# Designing a minibinder against V-type ATP synthase subunit F

The target was subunit F of a bacterial V-type ATP synthase, part of the central stalk of this rotary enzyme. The site was a largely hydrophobic surface formed by helices, strands and neighboring loops, and the binder was a 77-residue protein with three helices. All complexes described here were modeled, so both the structures and the binding outcomes are predictions rather than measurements.

Target sequence: MSYNKLAAIGEWSTVFPLKTMGIDEYPVQEIDDIPKLLRNLALSKEFGIIFVQENLLEQIEEVIAEFADKDLPAIILIPSVSGSEKLGVSIIRNTMKKAAGRDIMAEEGE

Starting binder sequence: MSDLDRFLINFARQLRRARRSKGSRRERRRAMEAVARRSRAELLRLARSGLSKRDLARVQAMMVRALITELARLDRE

The two are predicted to dock like this:
Amino acid sequence: MSYNKLAAIGEWSTVFPLKTMGIDEYPVQEIDDIPKLLRNLALSKEFGIIFVQENLLEQIEEVIAEFADKDLPAIILIPSVSGSEKLGVSIIRNTMKKAAGRDIMAEEGE
Amino acid sequence: MSDLDRFLINFARQLRRARRSKGSRRERRRAMEAVARRSRAELLRLARSGLSKRDLARVQAMMVRALITELARLDRE
């Protein structure tokens, strides 16, 4: 069963709680080669989704491009626990809006 | 509205209720984690009934983002 696992790369505070979702965490507490790690995880064919904390985007843009045309894995940016509450709220609101066919959270335009 | 969209709405509601429940921050975090564990198990059951890989990935991504967002809110309280 390939592509049936989940991984998350990011700061410990962001990735540790994701264990409750069955996600393998890869904290970047040590400075190492994050693009190489991401590429290796993607090439392993073990992970259907690889989450990457959004503040790492500039380091991994090339890797994202390498896998952009492939169906799997999905490389998906996530906010940090400390910093990106607004992005997460917007995503939740948009999901609820699409599901209900209207904005059930009744929020102003941002 | 699809079953997956209903699932996501319910997940988000349960997380918010757990974050806003009575109790210490630790107790509320534990409640949120319990919601996440239960909802993951439920999603995996739905996946066995025939979800496409793309739909499963979309739902999992939304759940992760929702959990991070609500945990960030809890930490700021």

At the start, the binder's third helix supplied most of the interface. Its A57, Q60 and A61 lay against target I49, L6 and F51, respectively, while M63, V64, I68 and L71 covered a patch including target P17, L18, M21, F51 and I78. Binder R65 hydrogen-bonded to the backbone of target L77, and R76 formed a salt bridge with target E85. From the second helix, E33 touched target T20, and R40 reached target M21 and G22.

Each mutant was made from the working design, the best one so far, and compared with it. Mutations always refer to the binder.

## V64→L and T69→D

This double mutant was predicted to bind worse and was discarded. In the third helix, V64 had rested against target L18 and F51, while T69 had no stable contact. The mutant could not be placed reliably on the target. Leucine may have crowded the patch, or aspartate may have destabilized the helix, but the two effects could not be separated.

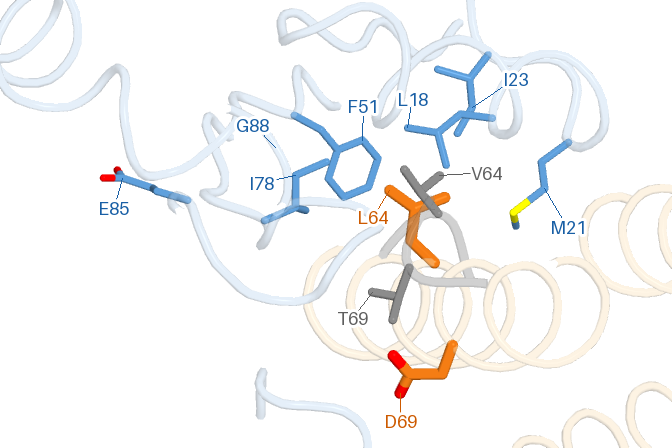
V64→L and T69→D near target L18, M21, F51 and I78, with old side chains in gray, new ones in orange and target residues in blue. Only one of the repeated predictions is pictured each time, with dashes for its possible hydrogen bonds; only those that persist from model to model count as bonds in the text.

## I9→T

With I9→T, the binder was predicted to bind far better, and this became the working design. Position 9, in the first helix, made no lasting contact with the target as either isoleucine or the smaller, polar threonine. The binder shifted on the target, so the effect may have been indirect, but the contacts did not explain it.

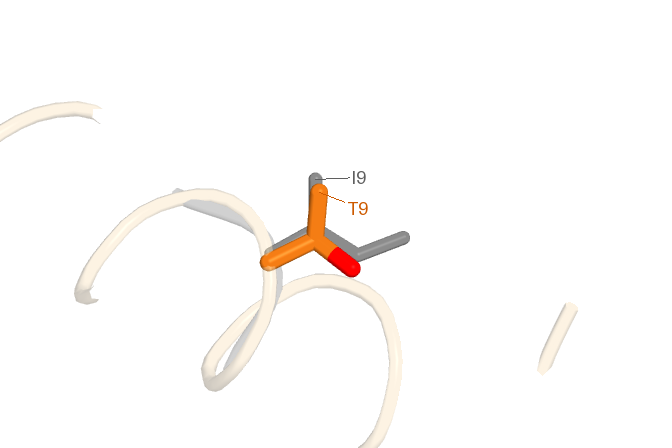
I9→T, with the old binder overlaid on the new pose and no target residue close enough to draw.

## R26→E

The R26→E mutant was predicted to bind worse and was set aside. Neither side chain at this second-helix position held a contact with the target, although binder R37 lost its packing against target T20. Because the target carries a net negative charge, exchanging a positive residue for a negative one may have been unfavorable even at a distance.

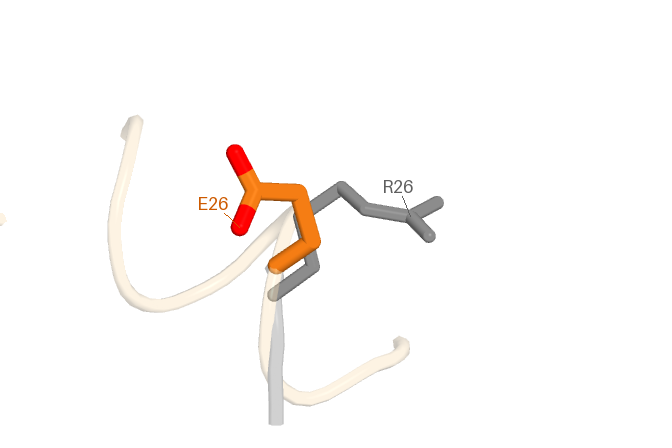
R26→E, with no target residue near enough to be shown.

## R25→K

R25→K left predicted binding about the same, so the working design kept arginine. The mutation preserved the positive charge at a second-helix position where neither residue engaged the target, which was consistent with its lack of effect.

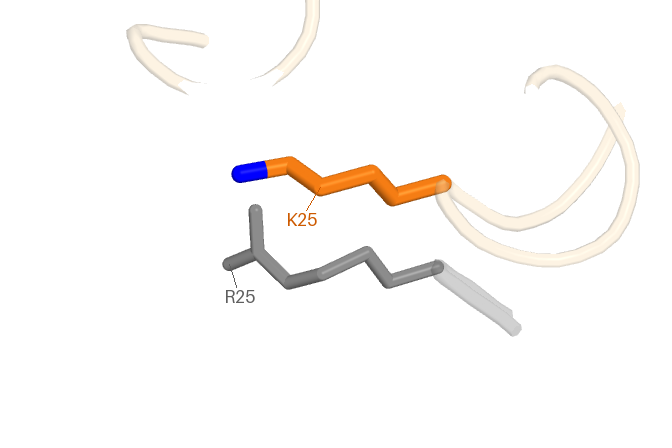
R25→K, with no target residue within drawing range.

## R54→K and I68→M

Together, these third-helix mutations gave a mutant predicted to bind far worse, and neither was kept. I68 had packed against target L18, I78 and P79, whereas R54 had no steady partner. Modeling found no convincing placement for the mutant. Flexible methionine may have fitted the patch less well than branched isoleucine, though the lysine could also have been responsible.

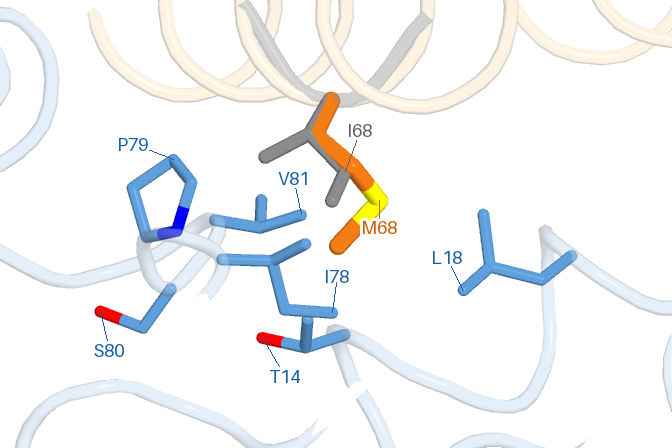
I68→M near target L18, I78, P79 and V81, with the mutant overlaid on the earlier design's pose.

## R40→Y

The R40→Y mutant was predicted to bind much worse and was dropped. From the second helix, arginine had hydrogen-bonded to the backbone of target M21 while lying against M21 and G22. With tyrosine, the binder's position became uncertain. A rigid aromatic ring probably could not reproduce the reach and hydrogen-bond geometry of arginine.

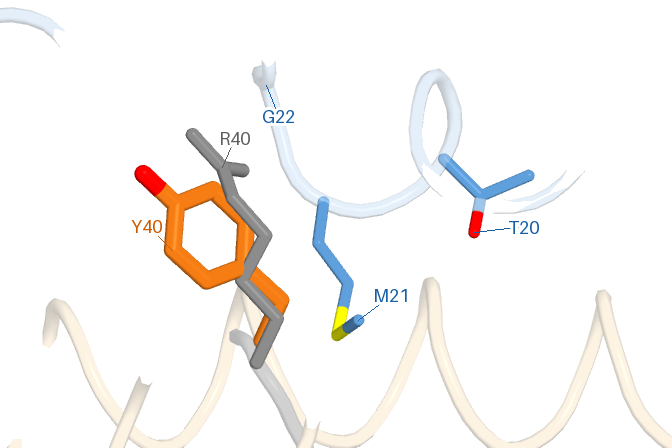
R40→Y beside target T20, M21 and G22.

## R37→M and R40→L

This second-helix pair was predicted to bind worse, leaving the working design unchanged. R37 had touched target T20, and R40 had held the backbone of target M21. The mutant docked differently, with M37 against target I78 and I91, and L40 against target L18, F51 and I91. The two nonpolar side chains thus found hydrophobic partners, but the new arrangement apparently did not compensate for the old one. Like tyrosine, leucine failed to preserve the hydrogen bond at position 40.

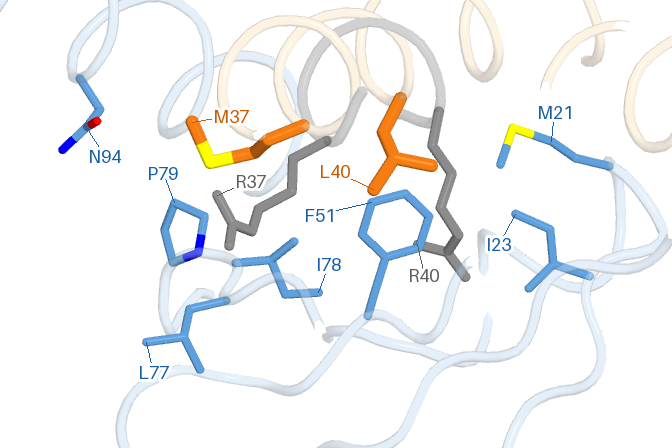
R37→M and R40→L with target M21, I23, F51 and I78, the old binder overlaid on the new pose.

## R54→D

On its own, R54→D was predicted to bind far worse, and it was rejected. Although R54 made no persistent contact, its part of the third helix lay near target D103, E107 and E108. The mutant had no dependable modeled position. Repulsion between aspartate and this acidic stretch was a plausible cause, though it would not account for the earlier mutant containing lysine.

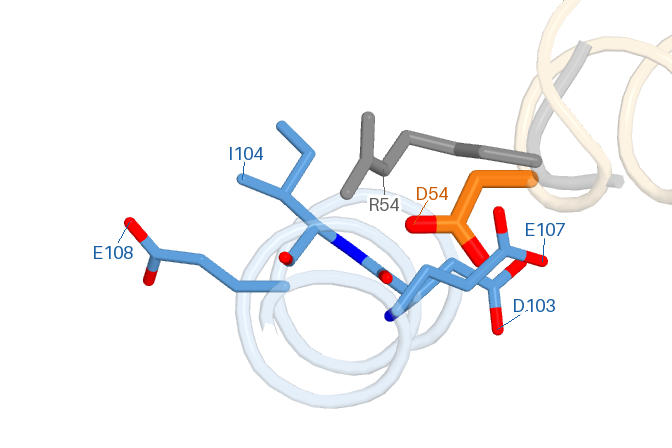
R54→D near target D103, I104, E107 and E108, with the mutant overlaid on the earlier design's pose.

## M32→I and R54→E

The mutant combining M32→I and R54→E was predicted to bind far worse and was not carried forward. Neither position, in the second and third helices respectively, contacted the target steadily before or after, but binder R37 lost its contact with target T20. The result fitted the idea that negative charge was unwelcome at position 54, although a contribution from I32 could not be excluded.

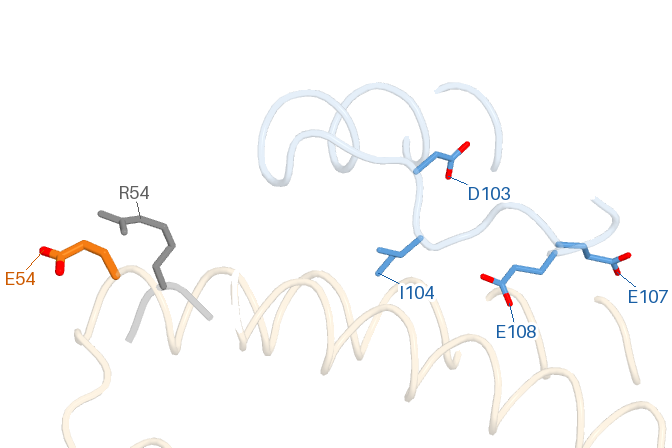
R54→E near target D103, I104, E107 and E108.

## E33→Q

Changing E33 to glutamine gave a binder predicted to bind worse, so glutamate stayed. In the second helix, E33 had packed against target T20. Q33 kept that contact, added packing against target P17 and hydrogen-bonded to its backbone, while the binder shifted. These extra contacts did not explain the decline, and they showed that a new hydrogen bond need not improve a design.

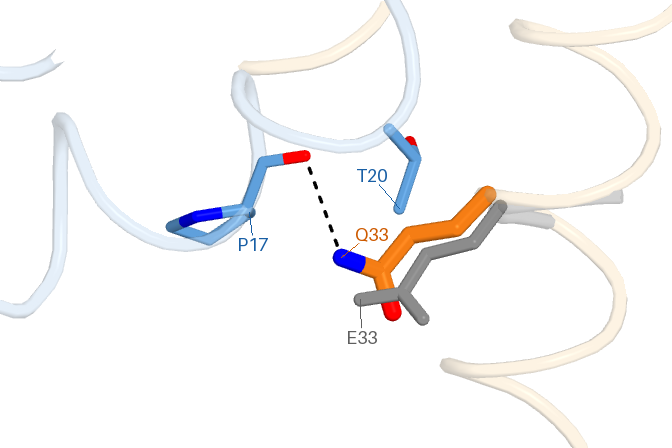
E33→Q beside target P17 and T20, with the old binder overlaid on the new pose.

## A57→L and A72→L

With these two third-helix mutations, the binder was predicted to bind about as well as before, and they were not adopted. A57 had touched target I49, and leucine reached G48 as well. A72 had touched target V81, and leucine added P79. Meanwhile, binder R65 lost its hydrogen bond to the backbone of target L77. There appeared to be room for larger side chains, but any gain in packing may have been offset by that loss.

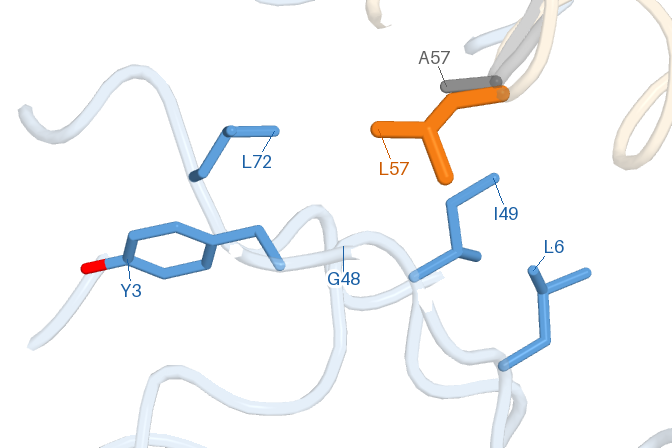
A57→L near target L6, G48 and I49, with the old binder overlaid on the new pose.

## L67→Q

The L67→Q mutant was predicted to bind far worse and was discarded. In the third helix, leucine had only grazed target P17, L18, T20 and M21. Glutamine hydrogen-bonded to the P17 backbone and packed against M21, and binder R58 gained a contact with target I104. The likely cost was placing a polar amide in mostly nonpolar surroundings, where one hydrogen bond might not repay the loss of its bound water.

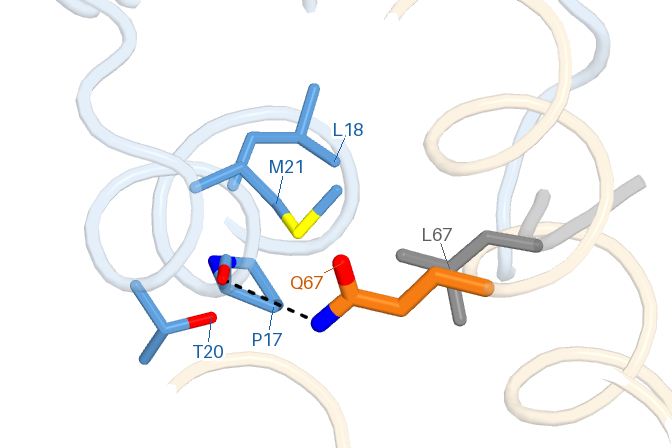
L67→Q among target P17, L18, T20 and M21.

## E33→L and A36→S

This double mutant was predicted to bind better and became the working design, joining both second-helix mutations to T9. Where E33 had touched only target T20, L33 covered P17 and T20. A36 had made glancing contact with target T20 and M21, whereas S36 hydrogen-bonded to T20. Binder F11 also came to rest against target M21. A nonpolar side chain beside proline and a hydroxyl beside threonine both made chemical sense, but this comparison could not divide the credit.

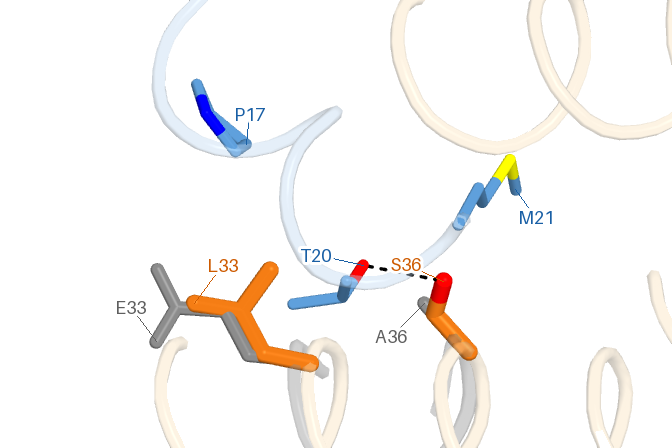
E33→L and A36→S next to target P17, T20 and M21.

## R29→E and V64→I

Combined, R29→E and V64→I were predicted to make the design bind far worse, and both were dropped. In the second helix, R29 had brushed target P17, but glutamate made no stable contact. V64 had packed against target L18, M21 and F51, and isoleucine added I23. The binder shifted, losing the S36 hydrogen bond and the packing of F11 and L67 against target M21. Extra bulk at position 64 may have displaced these neighbors, though the charge reversal could also have mattered.

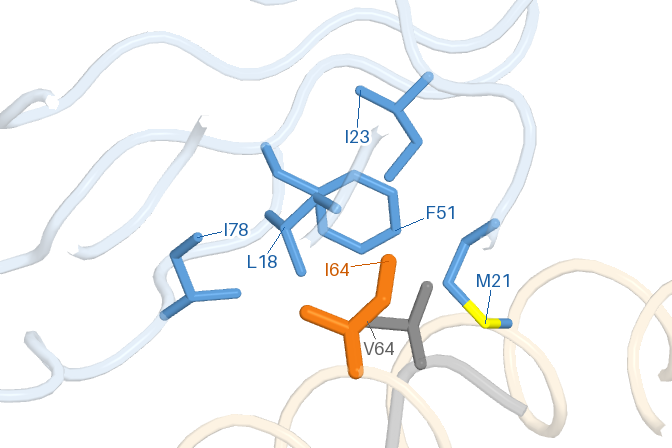
V64→I among target L18, M21, I23, F51 and I78.

## L67→Y

With tyrosine at position 67, the binder was predicted to bind much worse, so leucine was retained. L67 had lain against target M21. Y67 contacted P17, L18 and M21 and hydrogen-bonded to the P17 backbone, while the binder moved and its S36 gained packing against target M21. Glutamine had made a hydrogen bond to the same backbone and also fared poorly, suggesting that this position suited a fully nonpolar side chain of moderate size.

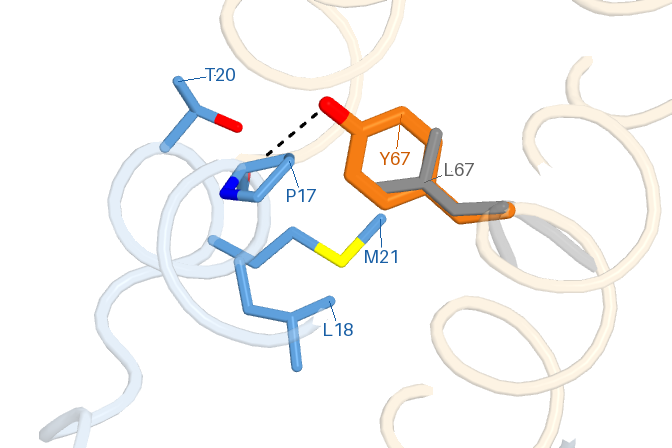
L67→Y with target P17, L18, T20 and M21, the old binder overlaid on the new pose.

## S36→A

The S36→A mutant was predicted to bind worse, and serine stayed. Removing the hydroxyl eliminated the hydrogen bond to target T20, leaving only faint contact with T20 and M21. The binder shifted, and its F11 and L67 both lost their packing against target M21. This reversion isolated a benefit of serine in the presence of L33, probably because its hydrogen bond helped seat the surrounding side chains.

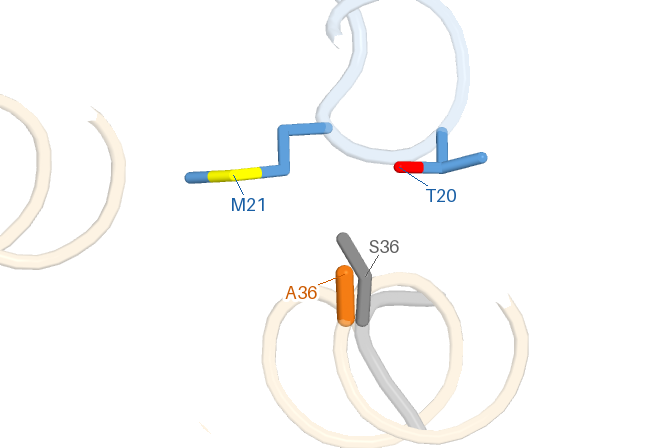
S36→A beside target T20 and M21.

## R29→Y

The R29→Y mutant was predicted to bind far better and became the working design. Arginine had only skimmed target P17, whereas tyrosine packed against it, with an accompanying shift of the binder. Aromatic rings often stack favorably on proline, which may explain why tyrosine suited this position while glutamate had made no lasting contact.

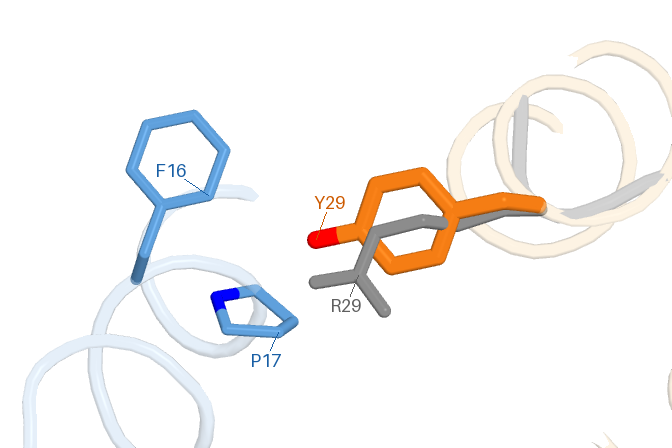
R29→Y near target F16 and P17, with the old binder overlaid on the new pose.

## The final design

The best design overall carried I9→T, R29→Y, E33→L and A36→S. It was predicted to bind far better than the starting binder, and its interface was modeled with confidence.

Final binder sequence: MSDLDRFLTNFARQLRRARRSKGSRRERYRAMLAVSRRSRAELLRLARSGLSKRDLARVQAMMVRALITELARLDRE

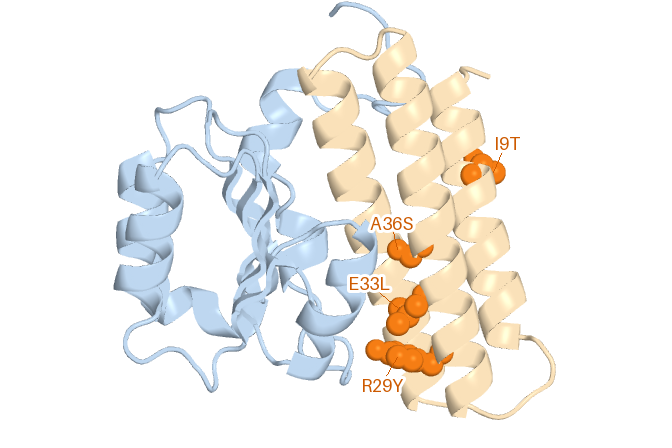
The whole final complex, with the target in pale blue, the binder in pale orange and side chains that differ from the start as orange spheres.

## What this target wants from a binder

The predictions favored close coverage of target P17, T20 and M21. On the binder's second helix, this meant an aromatic ring at position 29, a small hydrogen-bonding serine at 36 and arginine at 40 to reach the M21 backbone. Nonpolar L33 fitted between them, although it was never tested alone. The first helix added F11 against target M21 and L8 against target M105, while T9 helped for reasons the contacts did not reveal.

On the third helix, the favored design kept moderately sized hydrophobic residues: V64 against target L18, M21 and F51, L67 against P17 and M21, and I68 against I78 and P79. Binder A61, M63 and L71 extended this surface, and enlarging A57 and A72 together brought no predicted gain.

The predictions argued against glutamine or tyrosine at binder position 67, glutamine at 33, replacing R40, and negative charge at 26 or 54. Substitutions at 64 and 68 also fared poorly, but only appeared alongside other mutations. Added contacts alone were a poor guide, and every mutant that gained a hydrogen bond to the backbone of target P17 was predicted to bind worse.